The target is the pathogenicity locus protein from Burkholderiales.

Target sequence: MPDLMSHASSTASPRFADAERRHLLKTPGLGPIVIERLEAAGISSMATLHRLGVETVVCALCTPGTNLAWRNRRNALQQALTSYLHRSGA

Starting binder: NPKIKRLKRYIEYFRKNMEEIREILANGLAKSPEDREDLLDMFDDLQWQIKNFEEELEEEEAKAKKKKKA

Backbone model:
Amino acid sequence: MPDLMSHASSTASPRFADAERRHLLKTPGLGPIVIERLEAAGISSMATLHRLGVETVVCALCTPGTNLAWRNRRNALQQALTSYLHRSGA
Amino acid sequence: NPKIKRLKRYIEYFRKNMEEIREILANGLAKSPEDREDLLDMFDDLQWQIKNFEEELEEEEAKAKKKKKA
């Protein structure tokens, strides 16, 4: 694939880096299917998740509202982002 | 052990959510075909997480057991 080398051109990867994927999967409420939906929506890094914000990202993943799936994904993504920022200090 | 307690709390939470999803689907209460798909996806993710968190819980309980014996 064109990721042949680490190009400097900031082109977004189609998949989360392994370390970030592991972080997401350890977060309650985030499994492989949610991660695949994030990637399909063009969200493949914690930096992109942080920049867009959890609310925007959840609206891209599922029907907004009070349904169980929306609420669970919103809470889980916020937990994952918060813990990621605490670890990275970025 | 706070990690063991946290893992048990998460697993119980996952099971409660899976039961809620099962009831919603069985009673035809999904709000739309899209909501039904989201609920099924969530159910599958929760099943995956329960398996992984239960494995981690077993590892942590084994560690705690060895510390008590030592």
């Amino acid at each position: 694939m064109p990721d042949l080398m680490s190009h400097a051109s900031s082109t977004a990867s189609p998949r989360f880096a392994d370390a970030e994927r592991r972080h997401l999967l350890k977060t309650p409420g985030l499994g492989p299917i949610v991660i695949e939906r994030l990637e399909a929506a063009g969200i493949s890094s914690m930096a992109t998740l942080h920049r867009l914000g959890v609310e925007t990202v959840v609206c891209a993943l599922c029907t907004p509202g009070t349904n169980l799936a929306w609420r669970n994904r919103r809470n889980a993504l916020q937990q994952a982002l918060t813990s990621y920022l605490h670890r990275s200090g970025a | 052990n706070p990690k063991i307690k946290r893992l048990k709390r998460y697993i119980e939470y996952f099971r409660k959510n899976m039961e809620e999803i099962r009831e919603i689907l069985a009673n035809g209460l999904a709000k739309s075909p899209e909501d039904r798909e989201d609920l099924l996806d969530m159910f599958d993710d929760l099943q995956w997480q329960i398996k992984n968190f239960e494995e981690e819980l077993e590892e942590e309980e084994a560690k705690a057991k060895k510390k008590k014996k030592a």

All the structures and binding effects described here are computed predictions, and none has been measured in a laboratory.

Is W48Q with F53D a favourable change to the binder? No, the prediction is strongly unfavourable. In the starting design, our first baseline, binder W48 rests against target L25 and P32, and binder F53 against target P28. With polar side chains replacing both rings, the candidate cannot be placed reliably on the target. Losing hydrophobic cover is a likely cause, though the two mutations cannot be judged separately.

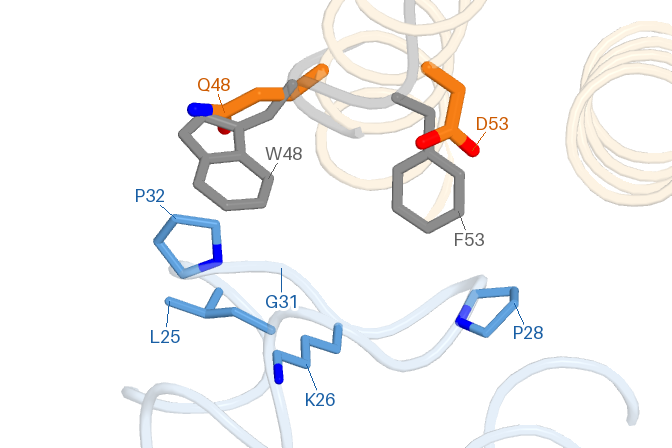
W48Q and F53D beside target L25, P28 and P32, with old side chains in gray, new ones in orange and target residues in blue. In every panel, a dashed line is a polar contact in that particular model; the text follows the consensus of the predictions, so the two can differ.

What is your verdict on D35E with D45K: a help, a hindrance or neither? A large predicted hindrance. Baseline D35 hydrogen-bonds to target N67, and baseline D45 to the backbone of target G31, I33 and V34. A target helix begins there, and the exposed amide groups of a first turn suit a carboxylate. Lysine cannot accept such bonds, which may be why no dependable binding arrangement emerges.

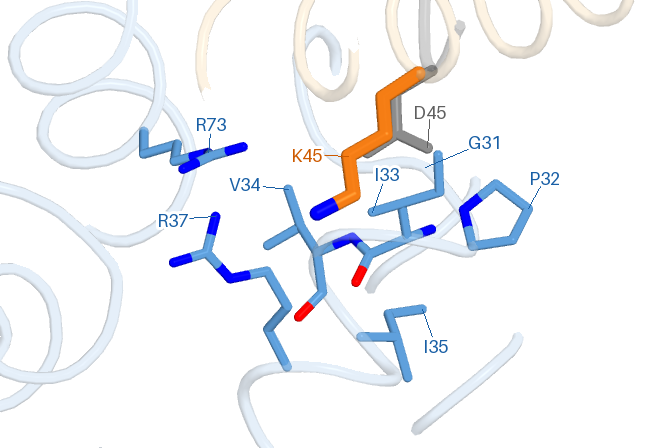
D45K, overlaid on the baseline pose, near target G31, I33 and V34.

Would you expect N17Q, I21Q and E34N to loosen the binder's hold? Yes, the modelled hold loosens. Binder position 17 moves from grazing target L68 to lying against P28, position 21 trades a faint contact with target L68 for one with N72, and position 34 settles onto target T63. Binder E20 and M42 both lose target L68, which may outweigh the gains.

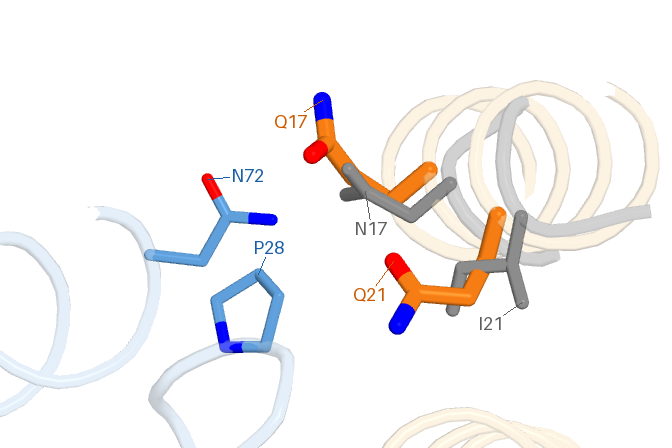
N17Q and I21Q with target P28 and N72, the old binder overlaid on the new pose.

Does a candidate with K31R and L39I retain, exceed or fall short of the baseline's binding? It is predicted to fall short. Binder R31, in a loop, only skims the target around N67, much as the lysine does. Binder I39 meets target A69 where the leucine meets L68, and binder E20 loses L68 too. A poorer fit around that target leucine is one possible reading.

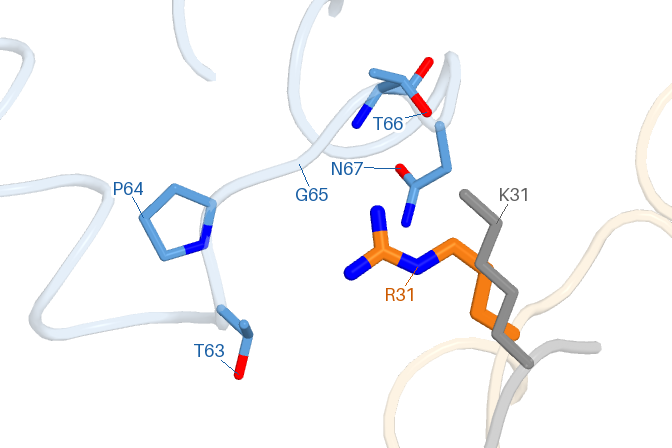
K31R alongside the target stretch from T63 to N67.

True or false: D38Y with D45F makes a weaker binder? True, it is predicted to be much weaker. Baseline D38 forms salt bridges with target R37 and R73, while baseline D45 caps the target helix at I33 and V34. The aromatic replacements carry no charge, and phenylalanine offers no oxygen for the backbone amides. The complex is too uncertain to show where either ring goes.

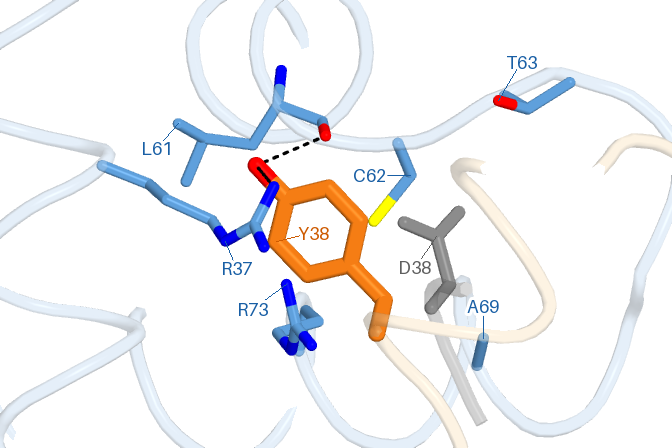
D38Y among target R37, C62 and R73.

Could you say whether D38Y is favourable when paired with Y10V instead? It is unfavourable for predicted binding. Binder Y38 lies against target V34, R37, L61, C62 and R73 without the aspartate's salt bridges, binder V10 gives up the tyrosine's contact with target P28, and the binder shifts. Since this setback is milder, D45F probably accounts for much of the previous one.

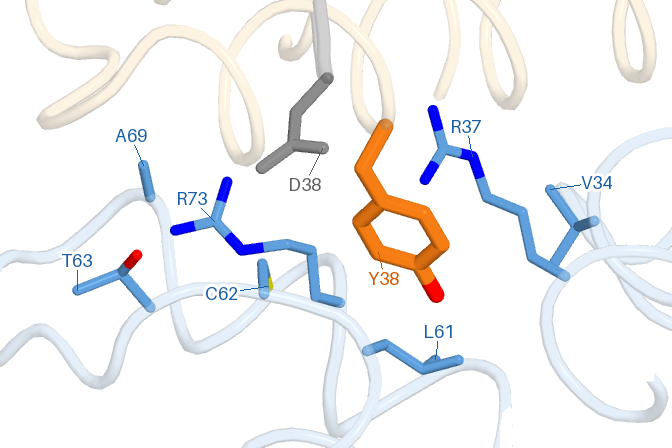
D38Y surrounded by target V34, R37, L61, C62 and R73.

Are Y13R and D35E together a help, a hindrance or neither? A help, by prediction, and this candidate becomes the baseline. Binder position 13 exchanges a glancing contact with target N72 for one with P28, and binder E35 stays against target N67 without the aspartate's hydrogen bond. Elsewhere, binder F14 gains target G29 and binder W48 gains target G31, while binder L39 loses target L68. These small shifts do not clearly explain the gain.

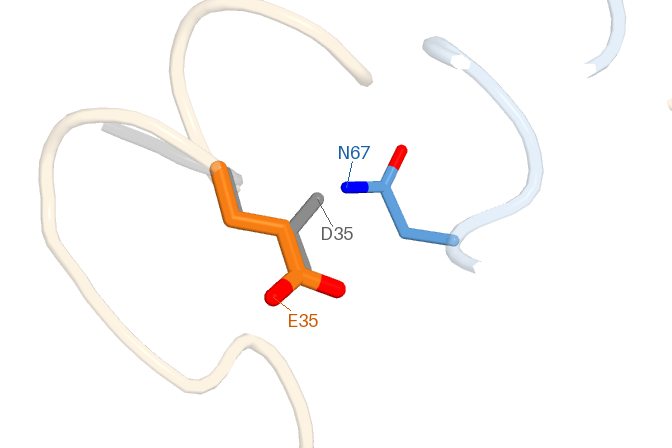
D35E next to target N67.

Would you expect F14L, M42E and E58A to loosen the hold? No, the computed hold tightens, and all three mutations join the baseline. Binder L14 keeps target P28 but lets go of G29. Binder M42 nestles against target L68, A69 and N72, whereas E42 only brushes A69, N72 and R73. Binder position 58 makes no lasting contact either way.

New polar links appear elsewhere: binder R13 and D38 hydrogen-bond to target Q79 and W70 respectively, and binder E20 forms a salt bridge with target R71. Extra negative charge may suit this arginine-rich surface, but no single mutation can take the credit.

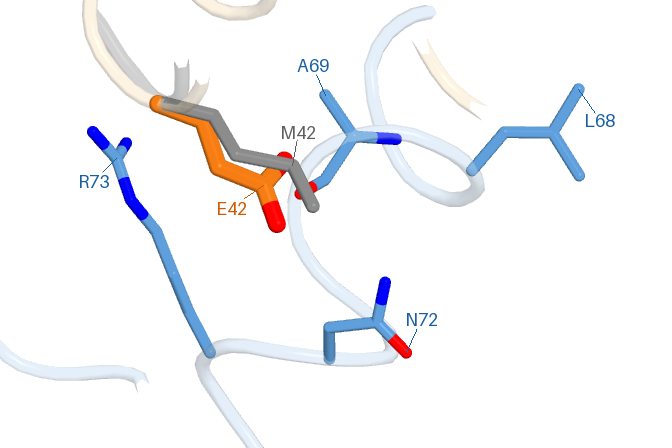
M42E facing target L68, A69, N72 and R73.

With E20M, L39N and D45A, does binding match, exceed or fall short of this baseline? It falls far short in the prediction. The mutations remove the binder's charge opposite target R71, its leucine against target A69 and its carboxylate at the backbone of target I33 and V34. Any of these losses could matter, and the candidate has no trustworthy placement to inspect.

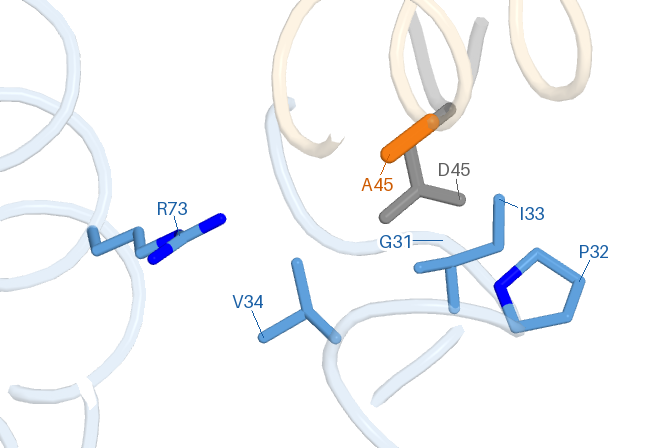
D45A near target G31, P32, I33 and V34.

True or false: E20Y with Q49E weakens binding? True, and the predicted loss is large. Baseline Q49 hydrogen-bonds to the backbone of target L25, T27, G29 and L30, but E49 keeps only the bonds to G29 and L30. That fits the chemistry, since glutamine both donates and accepts hydrogen bonds, while charged glutamate only accepts. Binder Y20 also trades the salt bridge with target R71 for contact with L68, so the cost may be shared.

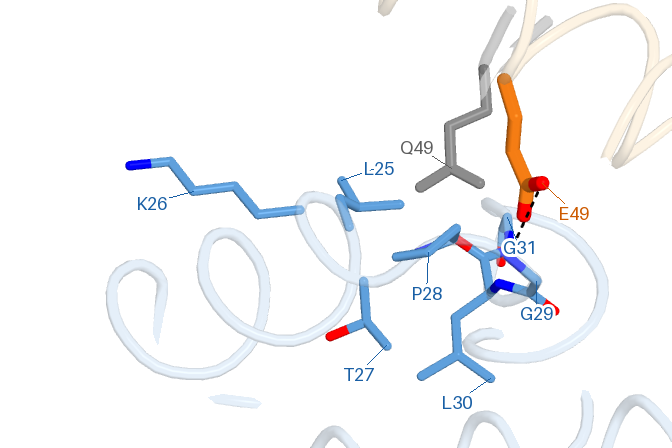
Q49E beside the target segment from L25 to G31.

Would you call L14R with L39F a favourable change? No, it is computed to be highly unfavourable. Binder R14 still meets target P28, and binder F39 reaches target L68 as well as A69. However, binder Y10 leaves target P28, and the hydrogen bonds to target Q79 and W70 disappear. The larger side chains may disturb the surrounding fit more than a new salt bridge from binder D41 to target R37 can repay.

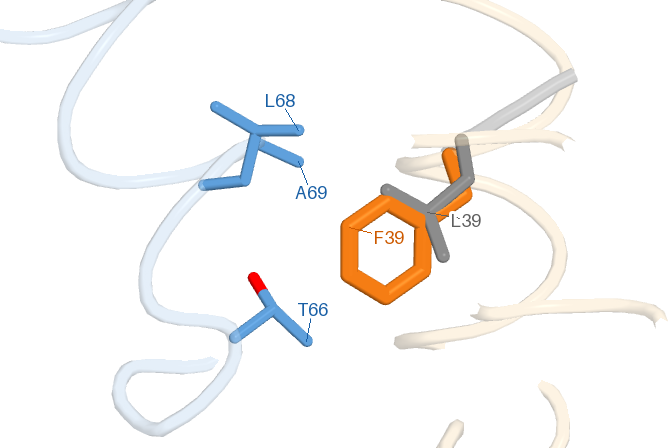
L39F with target T66, L68 and A69.

How would you judge E20M with F53L: help, hindrance or neither? A major hindrance to predicted binding. Binder M20 leans on target L68 in place of the salt bridge to R71, and binder L53 lacks the phenylalanine's steady contact with target P28. The hydrogen bonds to target Q79 and W70 go as well. Salt bridges gained with target R37 and R73 apparently do not compensate.

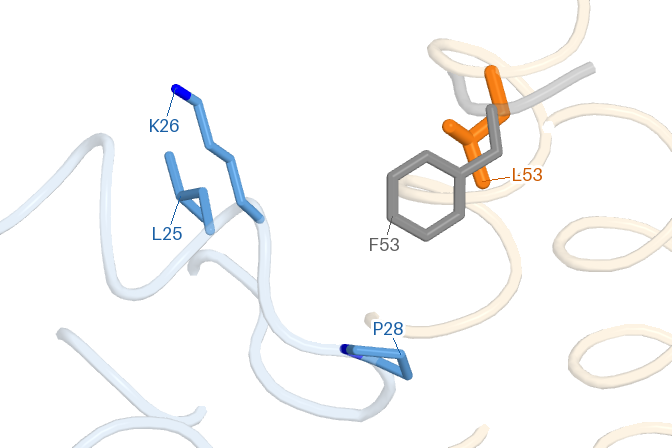
F53L near target L25, K26 and P28.

Should E35T with D45F loosen the binder's grip? Yes, the modelled grip loosens greatly. Baseline E35 only grazes target T66 and L68, whereas baseline D45 bonds to the backbone of target I33 and V34. The candidate finds no convincing position, and the lost helix cap seems the likelier cause.

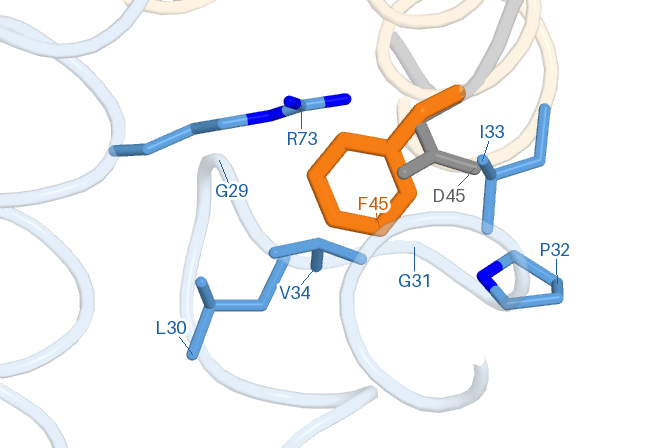
D45F, overlaid on the baseline pose, near target G31, I33 and V34.

Does the combination of L14V, E20H and D45S retain, exceed or fall short of the baseline's binding? It is expected to fall short by a wide margin. Valine has less reach than the leucine touching target P28, and histidine is a poor partner for target R71. Serine can hydrogen-bond, but may be too short, and lacks the charge, to replace aspartate at the target helix. These remain inferences, because the candidate's placement is unresolved.

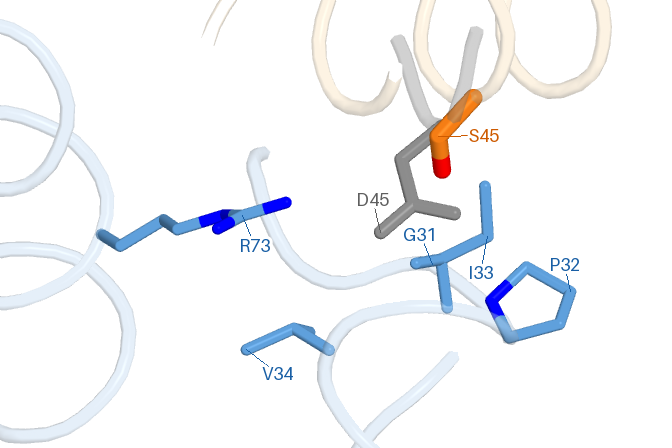
D45S, superimposed on the baseline pose, beside target G31 through V34.

True or false: E34T, L39W and F53Q make a weaker binder? True, far weaker by prediction. Binder position 34 goes from no stable contact to skimming target N67, and binder W39 adds target L68 to the leucine's contact with A69. Binder Q53, though, loses target P28, and the links to target R71 and Q79 vanish. Once more, added bulk at binder position 39 comes with losses elsewhere, although removing the ring at 53 could matter as much.

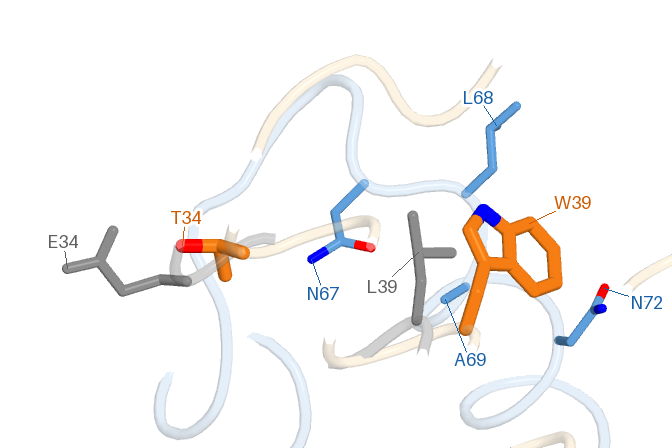
L39W and E34T with target N67, L68, A69 and N72.

Is E42Q with Q49I favourable for binding? No, it is predicted to be very unfavourable. Baseline E42 touches target A69, N72 and R73 only lightly, while baseline Q49 bonds to the backbone around target P28. An isoleucine side chain cannot make those bonds, which plausibly explains the lack of a reliable complex, though the lost charge at binder position 42 may contribute.

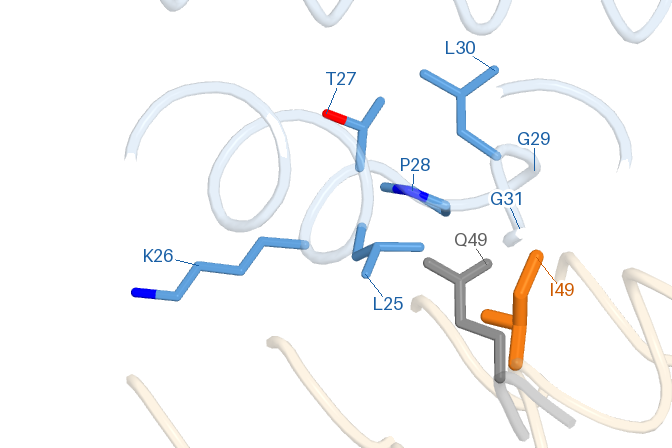
Q49I beside target L25, T27, P28, G29 and L30.

The best design overall is therefore the baseline carrying Y13R, F14L, D35E, M42E and E58A. It is predicted to bind better than the starting design, and its interface is modelled with confidence.

Final binder: NPKIKRLKRYIERLRKNMEEIREILANGLAKSPEEREDLLDEFDDLQWQIKNFEEELAEEEAKAKKKKKA

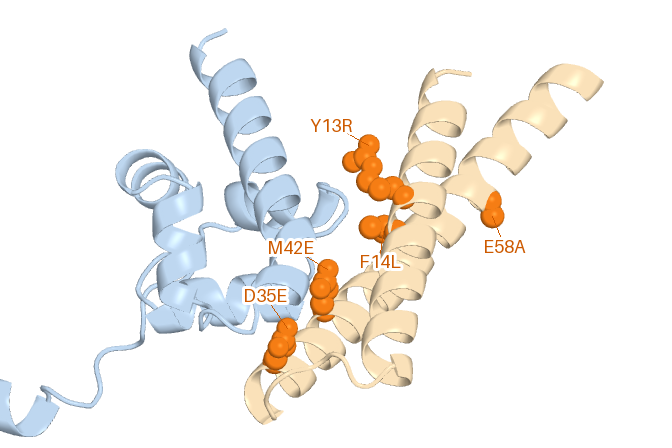
The final complex, with the target in pale blue, the binder in pale orange and the side chains changed from the start as orange spheres.

What, then, does this target want from a binder? Because the mutations always come in groups, each preference is an inference. Above all, the predictions favour polar side chains on the binder's second helix that match exposed target backbone: aspartate at 45 for the helix start at I33 and V34, and glutamine at 49, as both donor and acceptor, for the loop around P28. Around these they favour hydrophobic cover, with binder Y10, L14 and F53 on target P28, and binder W48 on target L25, G31 and P32.

Towards the target's arginines, the predictions favour acids, with binder E20 opposite R71 and binder D38 opposite R37, supported by hydrogen bonds from binder D38 to target W70 and binder R13 to target Q79. At binder position 39, every candidate that replaces leucine fares worse. The changes they argue against are replacing binder D45 or Q49, stripping the rings from positions 10, 48 and 53, neutralising 20 or 38, and adding bulk at 39 at the expense of the surrounding polar contacts.